# A minibinder against an IS200/IS605 family transposase

## The starting interface

The starting design was a 69-residue minibinder that laid a short strand and two helices against a bacterial IS200/IS605 family transposase.

Target sequence: MKNDFVLKGRSVSDLKVHLVLTTKYRRKAFTGEMLRRLHVILEELLVKWDCKLVEFNGEEDHIHCLFQYHPDLELSKLINNLKSVSSRKLRQEFSEHLAEIYWKDVFWNGSYFVASCGGVTISTLRKYIENQNSPEE

Starting binder: EGSVNYVYVLPFFKERGLKVTYEELKKGVIRIMVYVASKKEEDPGMSPEEVLLESMLEVFEEVKKEKAQ

Predicted starting complex, target first:
């Protein structure tokens, strides 16, 4: 079916979002090993969604990452998948550690937050800011 | 579930006299999102607009202090 042949991402290699995920109750649940594992999990999942993980950083109670996405993508569906799969894998692989922190099968805060450039690229935003901060003649 | 747009945060800072580099803006936006998540968890009934405004004001003051060092 030629009509089903739609090129994803043809206009969007420059679109990126920052995603922030916070642990439930902001408990200090992350170890370095867990963060390294989460990095791999998210990278692999994003590839399956035709996205690309660009940056990943974490603290004891949250992570933030930067990834490239497509404008046709339902971002909320992607993020809910990232949260669901990563929660399951981390709870399975680090169960002894997490049992000391959570008495239920929870991991993430129910809320997540994204930051975007409003349809402009990060490169364009960076140049705009740099031009505003330049000394006048 | 929620979003913070760089296009709105940058003017918010600029209107209040705060010039930032891209890296400072990025760090600030990430901090805003963490504070919003924390406030919503502590008080789920707080309106999203109030939570965002409070978080942006807190981060604005923090960034302003950090730059004044």

The binder's N-terminus paired backbone to backbone with the target strand running from Y112 to S116. In helix 1, binder Y6 hydrogen-bonded to target H18, and binder L10 rested on target Y128 and I129. Helix 2 spanned the site. At its start, binder Y22 lay against the target's C-terminal helix. Further along, binder I30, M33, V34 and V36 covered the target's strands, and binder E41 reached the loop around target Y25.

All structures and binding changes described here came from a computer model's assessment of each variant, and none was measured. Each round edited the current lead, meaning the best design up to that point, and edits always refer to binder residues.

## The target's strands and the binder residues around them

Round 1 made the edit P48M, which was predicted to improve binding. The proline, in binder helix 3, had made no consistent contact with the target, whereas methionine settled against target F113. Covering an aromatic ring with a flexible nonpolar side chain may have helped, as may removing a proline from a helix. The variant became the current lead.

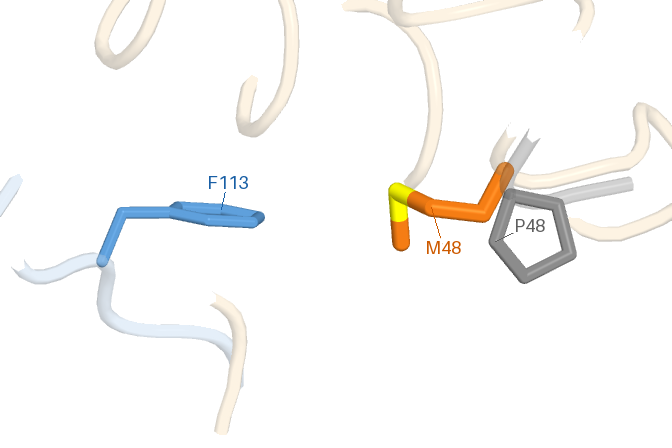
P48M beside target F113, with the old side chain in gray, the new one in orange and the target in blue. Only one of the repeated predictions is pictured each time, with dashes for its possible hydrogen bonds; the discussion ignores those that don't recur across predictions.

In round 2, E1D+Y35F gave a poorer predicted binder. The aspartate stayed against target S111 and Y112 and kept a hydrogen bond to the latter, but the backbone-to-backbone pairing at this position was lost. In helix 2, binder Y35 had grazed target R26, while phenylalanine, lacking the hydroxyl, found no lasting partner. Either loss could have been responsible, and both edits were dropped.

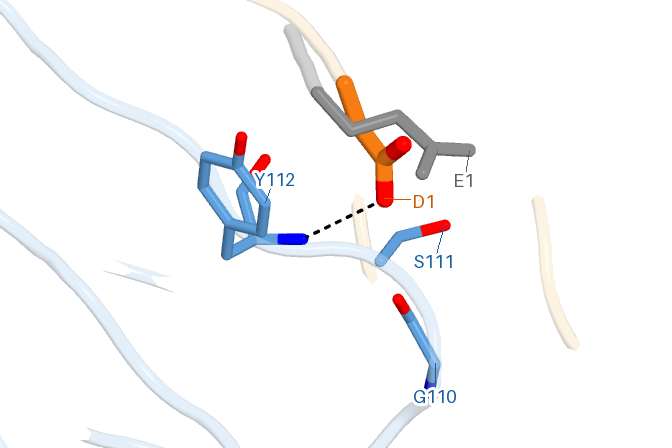
E1D with target G110, S111 and Y112.

Round 3 introduced V36M, an edit expected to enhance affinity greatly. This helix 2 position leaned on target F113 both before and after, so no new partner accounted for the gain. Methionine is longer than valine and better suited to a helix, and it plausibly fitted the ring more closely. V36M joined P48M in the current lead.

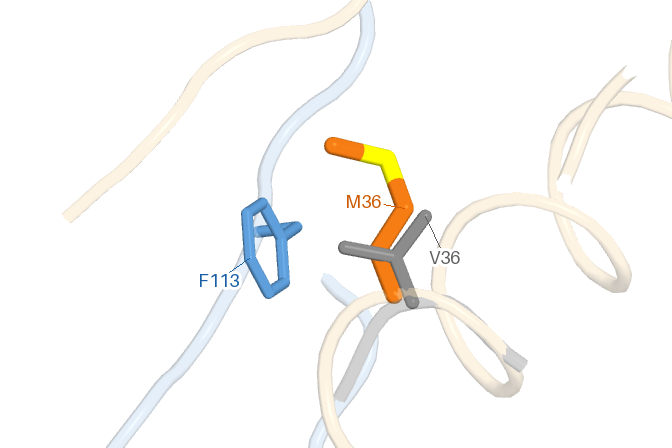
V36M with target F113.

V34S, in round 4, was predicted to impair binding severely. The valine had nestled against target R26 and H62 from helix 2, and with serine the binder could no longer be placed reliably. That left no new contacts to interpret, though a small polar side chain probably could not replace the nonpolar bulk. Valine stayed.

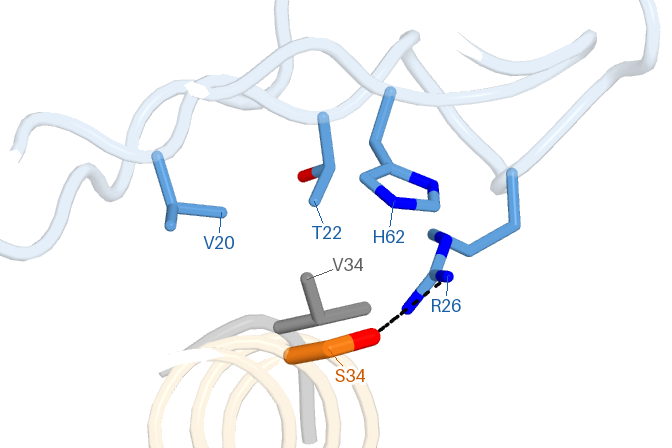
V34S with target V20, T22, R26 and H62.

## Helix 2 and the edges of the site

Round 5 tried K19R and left predicted binding about the same. From the loop before helix 2, the lysine had only brushed target Q132 and N133. Arginine formed a hydrogen bond to the backbone of target Q132, but such a bond may be worth little at an edge where water competes for it. The edit was not kept.

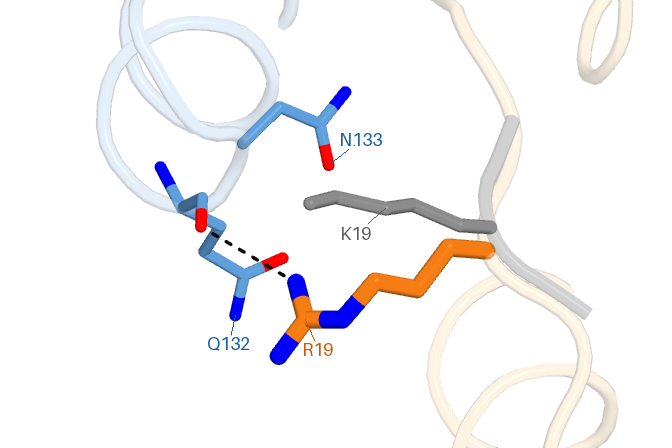
K19R with target Q132 and N133.

With S38D, round 6 produced a much poorer predicted binder. The serine in helix 2 had lain lightly against target R26 and N109, and aspartate made a salt bridge with that arginine. Binder V4 and K40 also gained contacts with target A115 and S111, respectively. However, binder V34 lost target R26, and binder E41 lost both its packing and its hydrogen bond with target Y25. The new charge pair seemed to disturb a more valuable arrangement at this loop, and serine was retained.

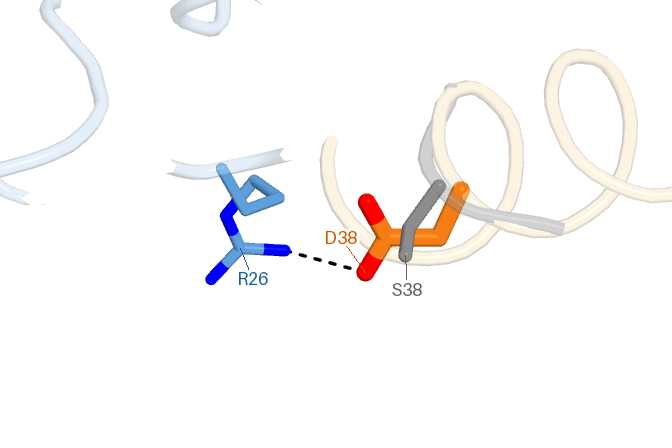
S38D with target R26.

Round 7's edit, Y22K, was expected to reduce affinity sharply. The tyrosine had filled a largely nonpolar patch formed by target I122, L125, R126 and I129, where lysine held no stable contact. The binder shifted, and its G2 and V4 lost backbone bonds to the target strand at V114 and S116. This suggested that the ring anchored the wider pose, a job ill suited to a positive charge beside a target arginine. The current lead was unchanged.

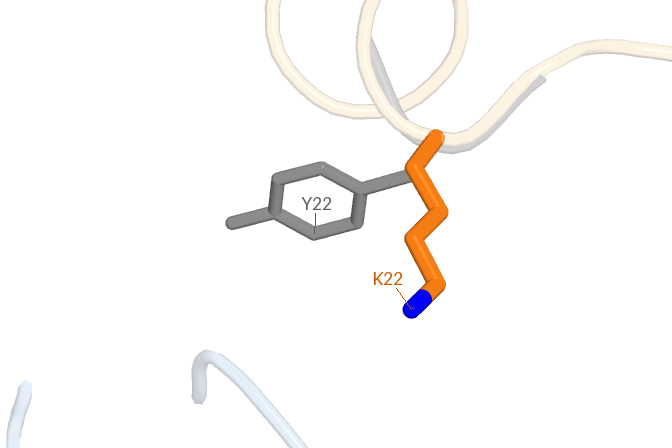
Y22K, with the old binder laid onto the new pose and no target residue near enough to be drawn.

In round 8, M48R made essentially no difference to predicted binding. Arginine gave up the methionine's contact with target F113, so that contact appeared dispensable by this stage. Perhaps the benefit in round 1 had come mainly from removing proline, or perhaps binder M36 now covered the ring well enough. Methionine was carried forward.

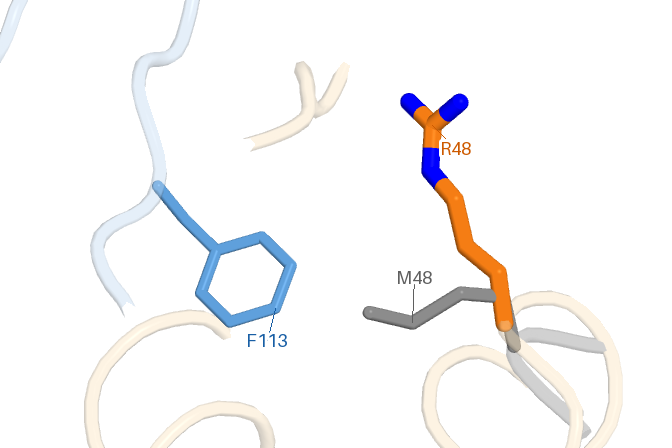
M48R with target F113.

N5D followed in round 9, with expected affinity roughly unchanged. The asparagine, in the binder's strand, had skimmed target S116, C117 and G118, and aspartate remained just in reach of the first and last of these. So loosely engaged a side chain apparently tolerated the added charge. The edit was set aside.

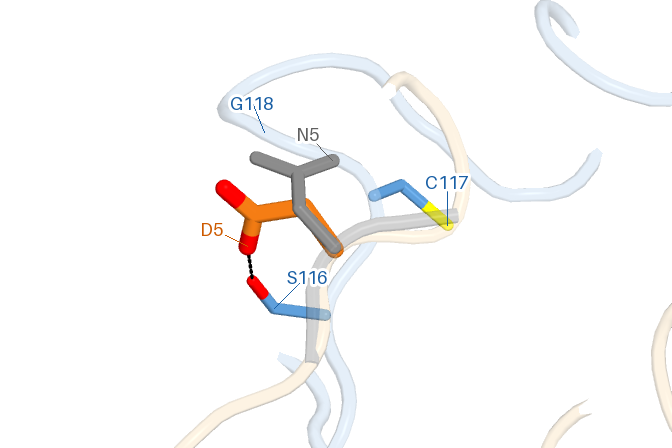
N5D with target S116, C117 and G118.

## The C-terminal part of helix 2 and the target loops

Round 10 combined Y35I+E41D, and the result was a far poorer predicted binder. In the current lead, binder E41 formed a salt bridge with target K24, hydrogen-bonded to the backbone of target Y25, and lay against target Y25 and N109. The shorter aspartate kept only the N109 contact. Isoleucine lost the tyrosine's faint touch on target R26, and binder V34 also parted from that arginine. Insufficient reach at position 41 was a likely cause, although the paired edits could not be separated. Neither was kept.

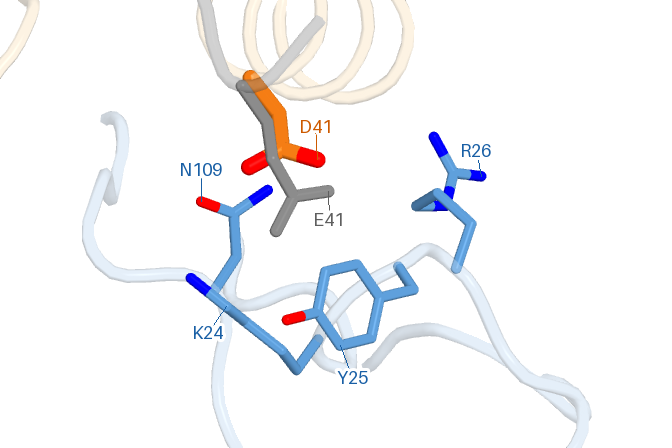
E41D with target K24, Y25, R26 and N109.

Round 11 tested E41L alone, which was predicted to impair binding heavily. Leucine sat against target Y25 and R26 but could make neither the salt bridge nor the side-chain hydrogen bond. Binder A37 lost its bond to target N109 and binder V34 lost target R26, while binder I30 picked up target H18. Nonpolar contact seemed a poor substitute for glutamate's polar grip on the loop, so E41 remained.

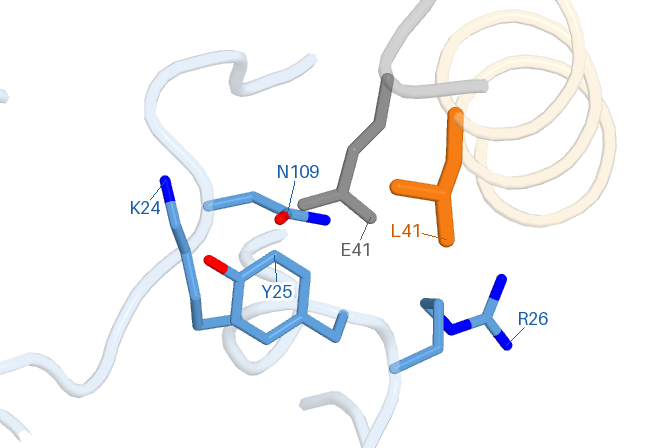
E41L with target K24, Y25, R26 and N109.

A37Q, the edit in round 12, was expected to reduce affinity substantially. Alanine had touched target F113 and bonded through its backbone to target N109. Glutamine preserved these contacts, added hydrogen bonds to target V20 and T22, and pressed against target T22, S111 and Y112. Binder E1 and Y6 gained contacts too. The contacts therefore did not explain the result, though burying a larger polar group in a tight space may have been costly. Alanine was kept.

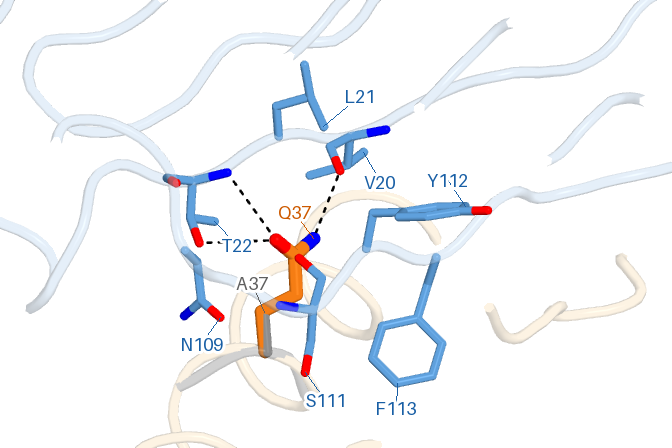
A37Q among target residues including V20, T22, N109 and F113.

In round 13, K14M+E41K yielded a much poorer predicted binder. Beforehand, binder K14 in helix 1 had rested on target Q132 and binder E41 had held the target loop. Afterwards, the model found no dependable arrangement for the complex. Repulsion between the new lysine and target K24 would fit the other results at position 41, but a contribution from K14M could not be excluded. Both edits were discarded.

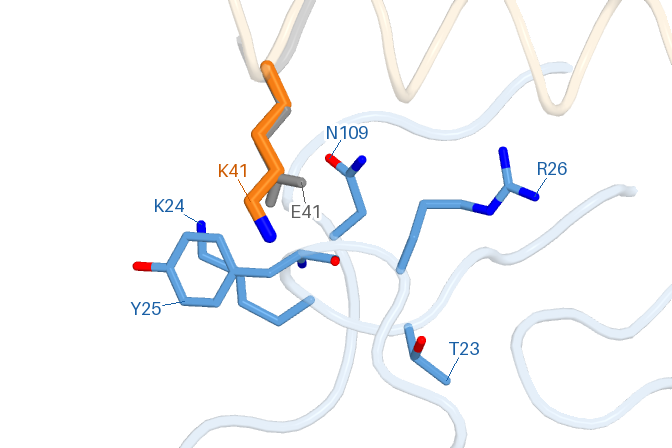
E41K, with the variant laid onto the earlier design's pose, near target K24, Y25, R26 and N109.

## The binder's N-terminus, helix 1 and the middle of helix 2

Round 14 made the edit E1N and gave a better predicted binder. In the current lead, the glutamate had only marginal contact with target S111 and Y112. Asparagine lay against target Y112 and hydrogen-bonded to its backbone. An amide can donate a hydrogen bond where a carboxylate cannot, which may have secured the end of the paired strand. E1N entered the current lead.

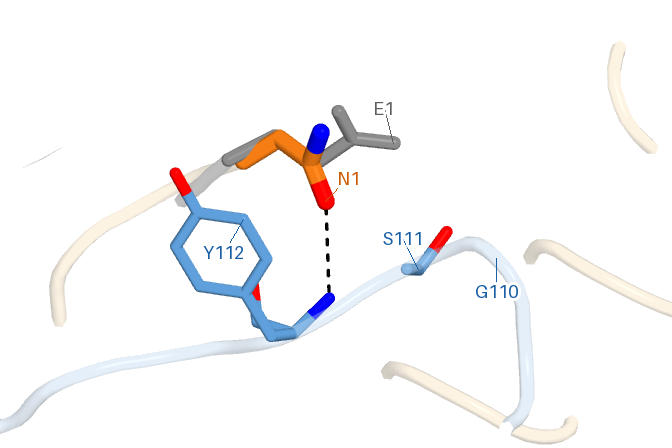
E1N with target G110, S111 and Y112.

L10Y+P11L, in round 15, was predicted to improve binding. Tyrosine occupied the leucine's place against target Y128 and I129, and the new L11 just reached target Y128, where proline had made no regular contact. Binder K14 gained a hydrogen bond to target Q132 and binder V4 met target A115, although binder V34 lost target R26. A broader aromatic face, a more regular helix 1 without proline, or both could have helped. The pair was carried forward together.

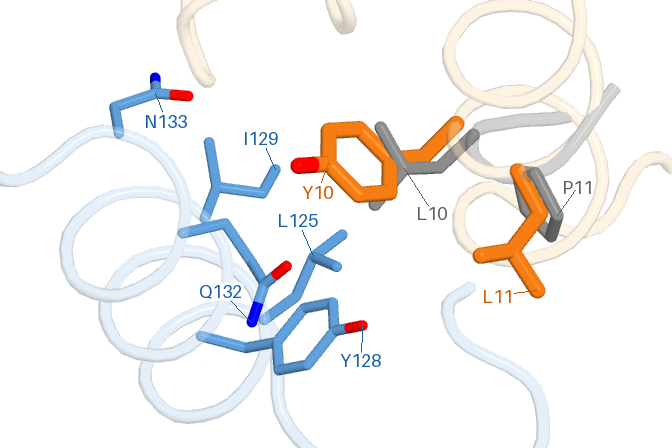
L10Y+P11L with target L125, Y128, I129, Q132 and N133.

Round 16 tried V29Y, which was expected to reduce affinity. The valine in helix 2 had scarcely reached target A115. Tyrosine lay against target A115 and H18 and hydrogen-bonded to the histidine, and binder V34 regained target R26. However, binder G2 lost its backbone pairing with target Y112, so the bulky ring may have crowded the binder's strand. The edit was not adopted.

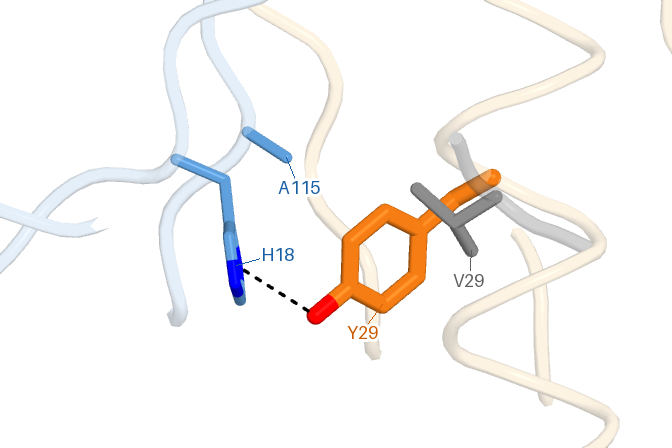
V29Y with target H18 and A115.

## The interface as a whole

The best design was the round 15 variant, carrying E1N+L10Y+P11L+V36M+P48M. It was a far better predicted binder than the start, and its interface was modelled with confidence.

Final binder: NGSVNYVYVYLFFKERGLKVTYEELKKGVIRIMVYMASKKEEDPGMSMEEVLLESMLEVFEEVKKEKAQ

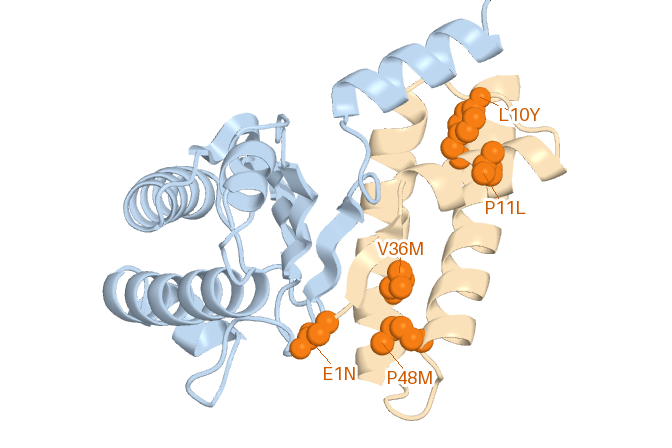
The whole final complex, with the target in pale blue, the binder in pale orange and the side chains that differ from the start as orange spheres.

The predictions favored a binder that paired its N-terminus with the target's Y112 to S116 strand and held helix 2 at both ends. That meant aromatic Y22 against the target's C-terminal helix, and long, acidic E41 at target K24 and Y25. Between them, the preferred binder residues were nonpolar V34, small A37, and methionine at position 36 against target F113. Asparagine at position 1, Y10 with L11, and a replacement for proline at position 48 were also favored. Binder Y6, E23, K26, I30 and M33 contacted the target in both the starting and final designs, but were never varied.

The predictions argued against lysine at binder position 22, serine at 34, aspartate at 38, larger side chains at 29 or 37, and giving up glutamate at 41. The edits tried at positions 5 and 19 mattered little. Added hydrogen bonds and salt bridges were no guarantee of better predicted binding, especially when they came at the expense of the strand pairing or the hold on the target's Y25 loop.